Researcher: The target is the mercuric resistance operon regulatory protein from Shimia, possibly just one domain of it.

Target sequence: MKAKILDIAEVAEKTGLPPSTLRYYEKRGLIRPAGKNGLRRQYDPEVLERLAFITMAQNAQFSLKDVSSMMPTVKSIALDRAAFSAKARHVDQQIAELQALSKVLHHIAHCPHDDHFECPKFRKLLDNTRRGTGAKAQA

Starting minibinder: NARFDDKLEMLAAAIDDPESTIDDLIAAMQMAINSINTGSRLWRQLAAFLQEQFEDFKRGGPSRESAREFLDAARRRKREAERAQ

How does the binder sit?

Modeller: Its first helix lies along target Tyr24, Tyr25, Gln58 and Leu64. The following loop and second helix bring acidic side chains to target Arg23 and nonpolar ones to Pro18. All structures and outcomes here are computed, not measured, so real binding may differ.

Researcher: In the binder's first helix, Ala13 rests against target Tyr24. What does p.Ala13Val do?

Modeller: It is predicted to be very harmful, and no reliable binding pose emerges. Valine branches close to the backbone, which may suit this helical site poorly.

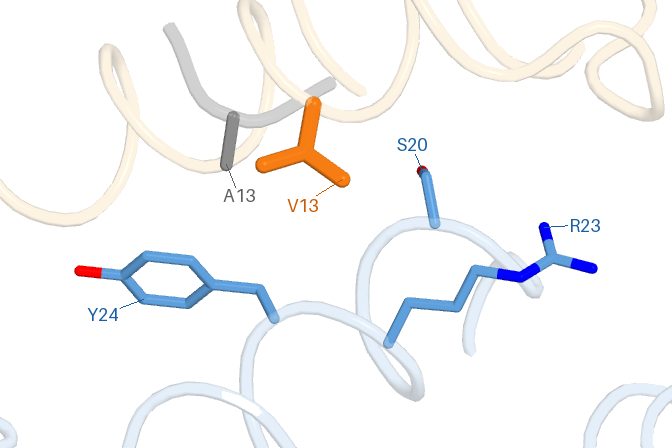
Binder p.Ala13Val near target Ser20, Arg23 and Tyr24, with the old side chain gray, the new one orange and target residues blue. Throughout, dashed lines are the polar contacts of just the one model drawn; the text follows the consensus of the predictions, so the two can differ.

Researcher: And p.Lys7Pro + p.Asp24Ile? Lys7 hydrogen-bonds to target Gln58, while second-helix Asp24 touches target Ser20 and forms a salt bridge with Arg23.

Modeller: This mutant is far less likely to bind, by the model. Its placement is uncertain. Proline may disrupt the helix and isoleucine cannot form the bridge, but their effects are inseparable here.

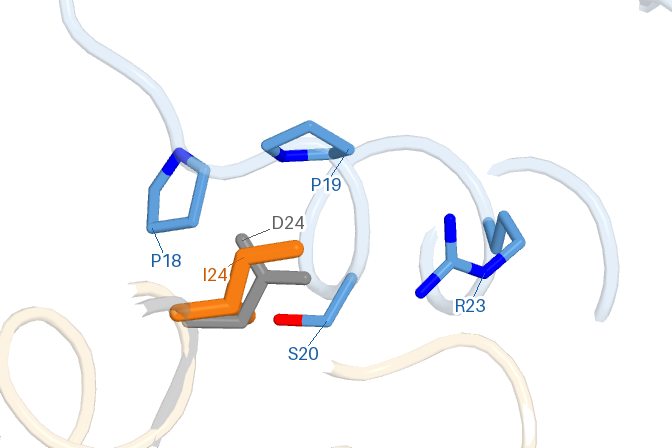
Binder p.Asp24Ile, overlaid on the earlier pose, near target Pro18, Ser20 and Arg23.

Researcher: What about changing only that bridging aspartate, with p.Asp24Arg?

Modeller: Expect a much weaker binder, again without a dependable pose. Attraction to target Arg23 probably turns into repulsion.

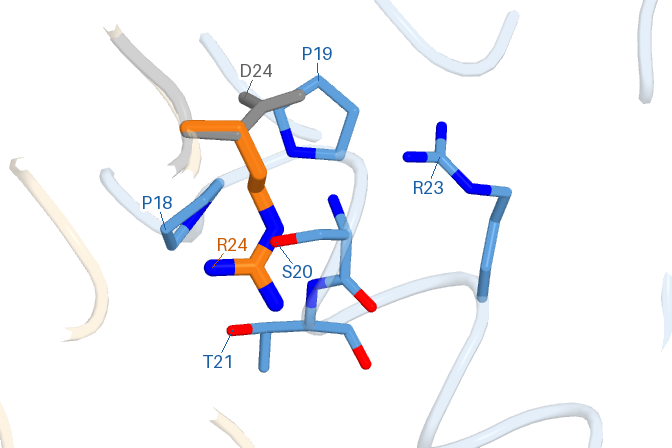
Binder p.Asp24Arg, overlaid on the earlier pose, near target Ser20 and Arg23.

Researcher: Take p.Arg3Ala + p.Ala27Trp. First-helix Arg3 hydrogen-bonds to the backbone of target Gln58, and second-helix Ala27 touches target Pro18.

Modeller: The pair is predicted to be helpful and becomes the current lead. The pose shifts: Ala3 meets target Gln61, while Trp27 covers target Leu17, Pro18 and Thr21 and hydrogen-bonds to Gly16's backbone. Binder Glu19 gains a salt bridge to target Arg23 as Asp24 loses its own. The broad ring plausibly buries more surface, though either substitution could be responsible.

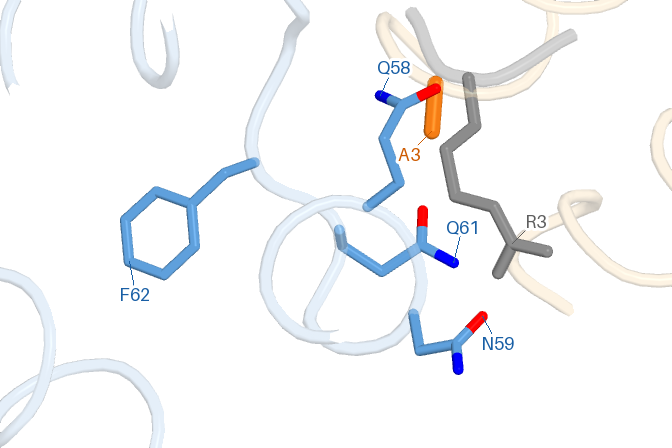
Binder p.Arg3Ala beside target Gln58 and Gln61.

Researcher: Asn1, at the binder's tip, only grazes target Gln61. How does p.Asn1Tyr fare?

Modeller: It is predicted to be harmless, without benefit, so the current lead stays. Tyrosine makes the same marginal contact.

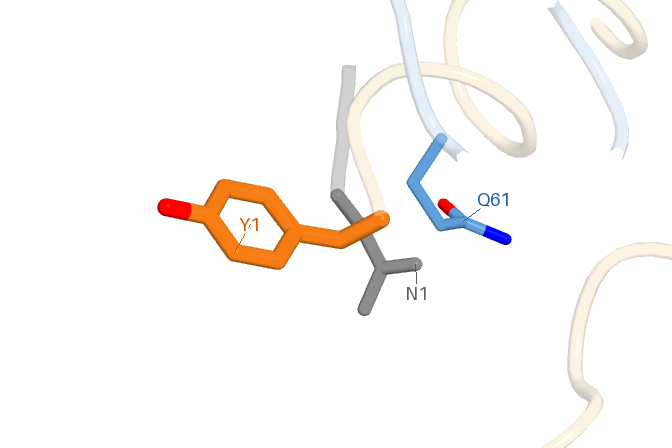
Binder p.Asn1Tyr near target Gln61.

Researcher: Ala13 still touches target Tyr24. What happens with p.Ala13Phe?

Modeller: This mutant is expected to be a stronger binder and becomes the current lead. Phe13 reaches target Arg23, Tyr24 and Lys27. Unlike valine, it branches farther out, and its flat ring probably suits the tyrosine and the long basic side chains.

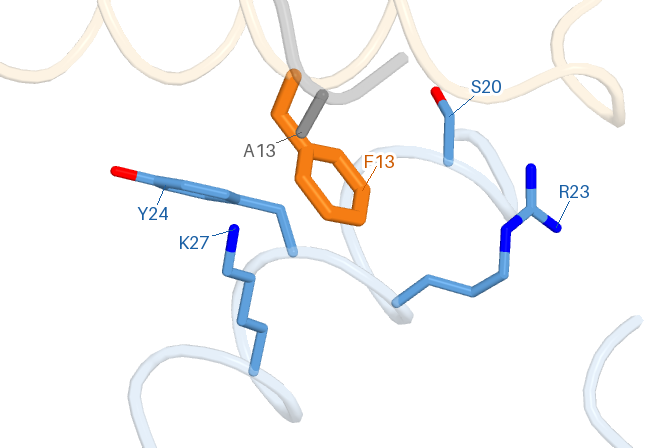
Binder p.Ala13Phe among target Arg23, Tyr24 and Lys27.

Researcher: Second-helix Ser35 hydrogen-bonds through its backbone to target Gln61. What of p.Ser35Gly?

Modeller: It is about as likely to bind, by the model, and is not kept. The bond survives, presumably because it needs no side chain, although binder Asp6 and Lys7 lose theirs to target Gln58.

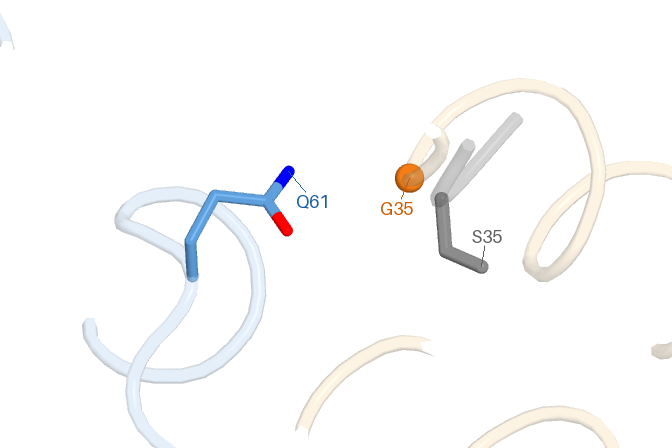
Binder p.Ser35Gly beside target Gln61.

Researcher: Asp24 now just touches target Ser20. How about p.Asp24His?

Modeller: The swap is predicted to be harmless, leaving the current lead unchanged. Histidine lies against target Pro18 and Pro19 instead. With the salt bridge already gone, there may be little to lose.

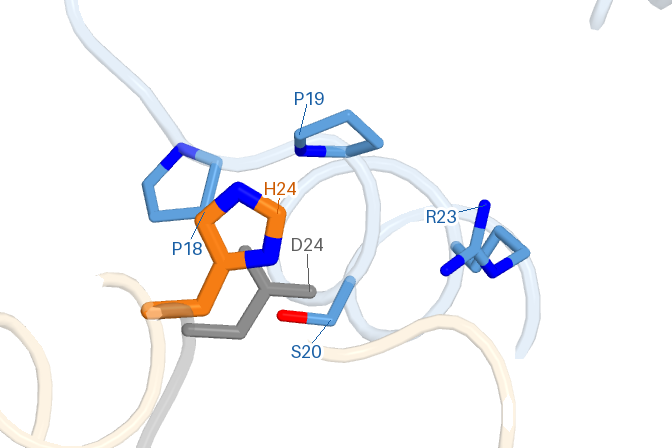
Binder p.Asp24His near target Pro18, Pro19 and Ser20.

Researcher: What does p.Asn1Leu do to the faint contact with target Gln61?

Modeller: Expect neither a stronger nor a weaker binder, so Asn1 stays. Leucine also just brushes Gln61, suggesting this position contributes little.

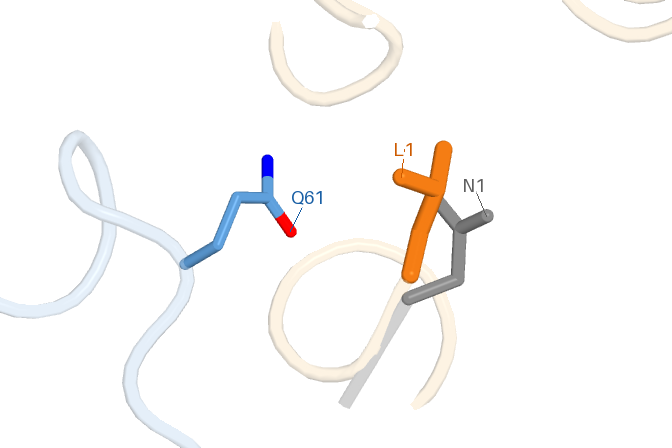
Binder p.Asn1Leu near target Gln61.

Researcher: Consider p.Lys7Leu + p.Glu9Leu + p.Trp27Asn. Lys7 bonds to target Gln58, first-helix Glu9 grazes target Tyr24, and Trp27 covers target Leu17, Pro18 and Thr21.

Modeller: Together they are predicted to be very harmful. The leucines hardly reach the target, the Gln58 bond disappears, and Asn27 retains only Pro18. Losing the large ring is a plausible cause, but it is not isolated.

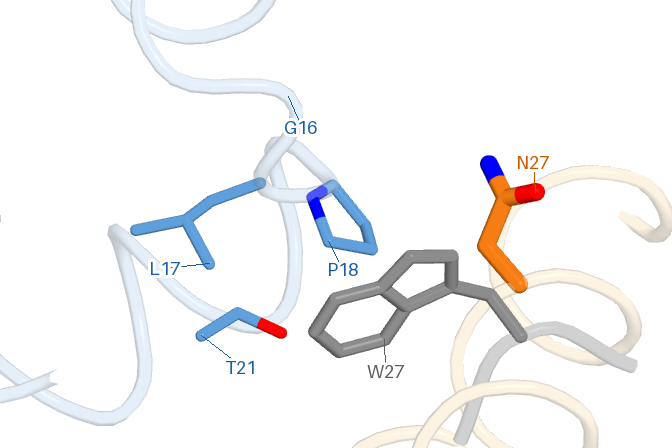
Binder p.Trp27Asn near target Leu17, Pro18 and Thr21.

Researcher: What about p.Asp24His + p.Ala28Asn + p.Gly39Glu? Asp24 touches target Ser20, while Ala28 in the second helix and Gly39 in the following loop make no lasting contact.

Modeller: This mutant is more likely to bind, by the model, and becomes the current lead. His24 meets target Pro18, Asn28 skims the same region, and Glu39 hydrogen-bonds to target His90 and Gln94. Histidine alone was neutral, so the gain probably involves the other substitutions or the combination.

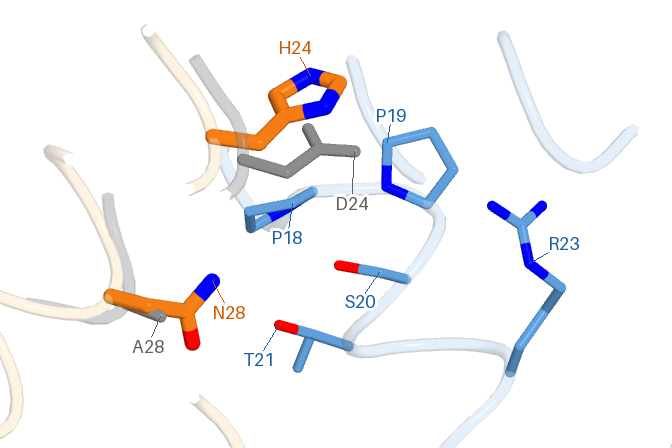
Binder p.Asp24His + p.Ala28Asn near target Pro18, Ser20 and Thr21.

Researcher: Lys7 still hydrogen-bonds to target Gln58. And p.Lys7Arg?

Modeller: It is predicted to be helpful and joins the current lead. Arg7 lies against Gln58 instead of bonding to it. Binder Glu9 gains a hydrogen bond to target Tyr24, while Asp6 loses its bond to Gln58. These trades do not clearly explain the gain.

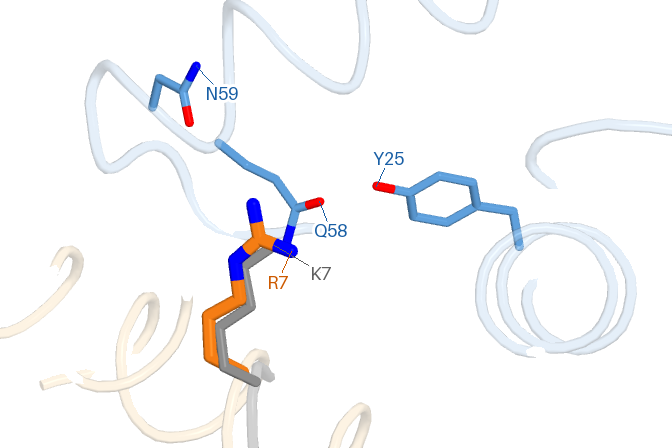
Binder p.Lys7Arg near target Tyr25, Gln58 and Asn59.

Researcher: Ala3 touches target Gln61, and Trp27 covers target Leu17 and Pro18. How does p.Ala3Phe + p.Trp27Ser fare?

Modeller: It is expected to be a much weaker binder. Phe3 still meets Gln61, but Ser27 has no stable contact, and binder Ser35 loses its bond to Gln61. Removing tryptophan may be costly, though crowding by phenylalanine could contribute.

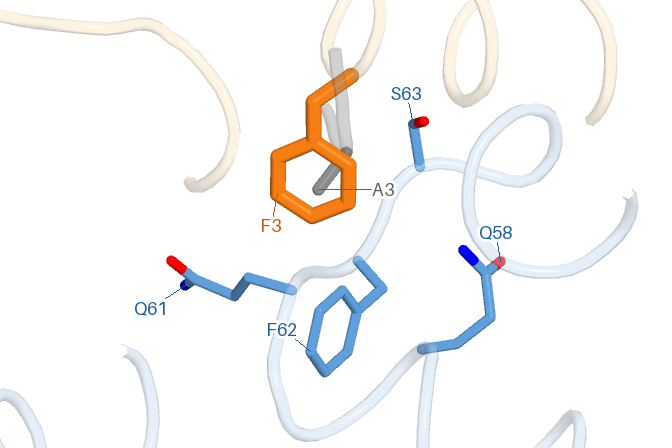
Binder p.Ala3Phe near target Gln58, Gln61 and Ser63.

Researcher: Glu9 bonds to target Tyr24, and loop residue Glu19 pairs with target Arg23. What follows from p.Glu9Ala + p.Glu19Gln?

Modeller: They are predicted to be harmless, but are not carried forward. Both interactions fade to slight contact. Perhaps these bonds add little because water competes for them, and binder Asp17 is also available to Arg23.

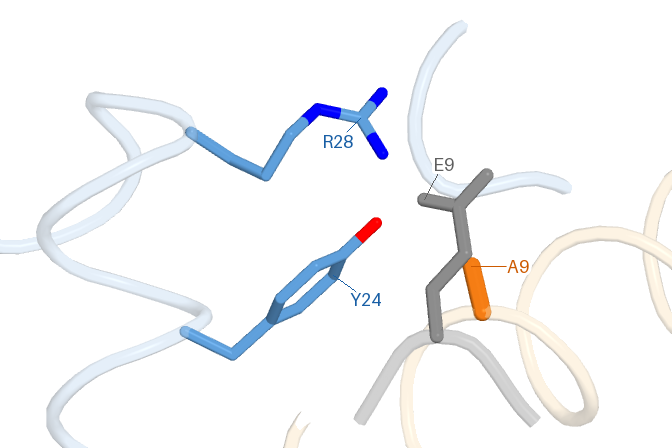
Binder p.Glu9Ala near target Tyr24 and Arg28.

Researcher: Now p.Phe13Asp + p.Trp27Ala + p.Ala81Val. Phe13 lies on target Arg23 and Tyr24, Trp27 on target Leu17 and Pro18, and fourth-helix Ala81 makes no steady contact.

Modeller: By the model, this mutant is far less likely to bind. Asp13 touches Tyr24 and forms a salt bridge with target Lys27, Ala27 keeps only Pro18, and Val81 stays off the interface. The new bridge apparently cannot make up for the lost rings, though their separate costs are unknown.

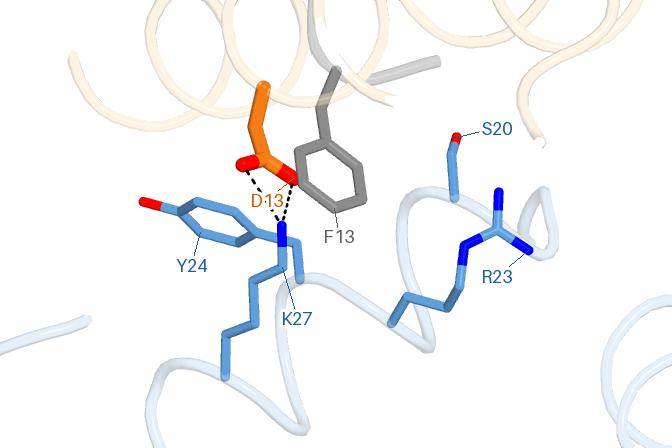
Binder p.Phe13Asp among target Arg23, Tyr24 and Lys27.

Researcher: First-helix Ala14 scarcely reaches target Ser20. What does p.Ala14Leu do?

Modeller: It is predicted to be very harmful. Leu14 presses against Ser20, while binder Trp27 loses target Leu17 and Pro18. The extra bulk may wedge the second helix away.

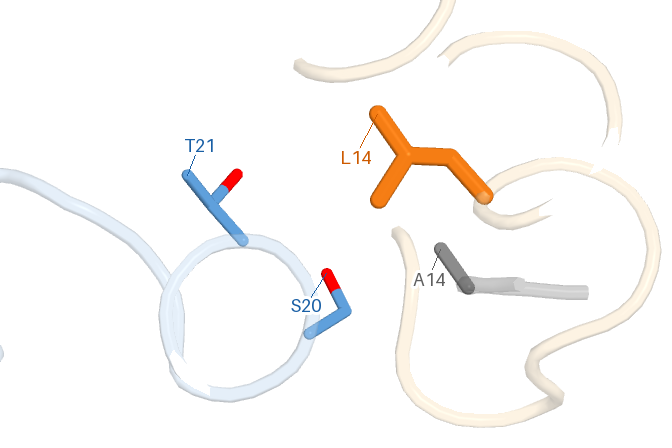
Binder p.Ala14Leu beside target Ser20 and Thr21.

Researcher: Glu39 touches and hydrogen-bonds to target His90. What about p.Glu39Lys?

Modeller: Expect an equally strong binder, so Glu39 stays. Lysine touches His90 without the bond, suggesting that negative charge is unnecessary here.

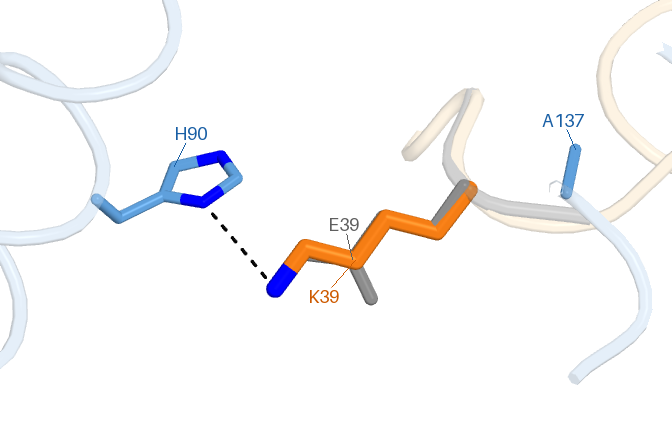
Binder p.Glu39Lys near target His90 and Ala137, with the old binder overlaid on the new pose.

Researcher: Which design comes out best?

Modeller: The current lead, carrying p.Arg3Ala + p.Lys7Arg + p.Ala13Phe + p.Asp24His + p.Ala27Trp + p.Ala28Asn + p.Gly39Glu. It is expected to be a much stronger binder than the starting design, and its interface is predicted with confidence.

Final sequence: NAAFDDRLEMLAFAIDDPESTIDHLIWNMQMAINSINTESRLWRQLAAFLQEQFEDFKRGGPSRESAREFLDAARRRKREAERAQ

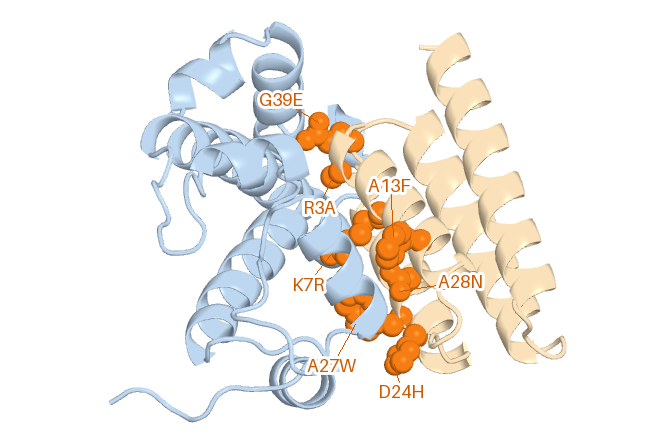
The final complex, with the target pale blue, the binder pale orange and side chains that differ from the start as orange spheres.

Researcher: So what does this target want from a binder?

Modeller: The predictions favor aromatic rings: binder Phe13 against target Arg23 and Tyr24, and Trp27 over target Leu17 and Pro18. Every mutant removing that tryptophan fares much worse, though always alongside other substitutions. Arginine is favored over lysine at binder position 7, beside target Gln58.

Binder Met10 against target Tyr24 and Tyr25, Asp6 at target Leu64's backbone and Asp17 at target Arg23 support the modelled interface, but are never varied. Binder positions 1, 9, 19, 35 and 39 tolerate some change.

The predictions favor keeping binder position 14 small, and avoiding valine at 13, arginine at 24 near target Arg23, and probably proline within the first helix.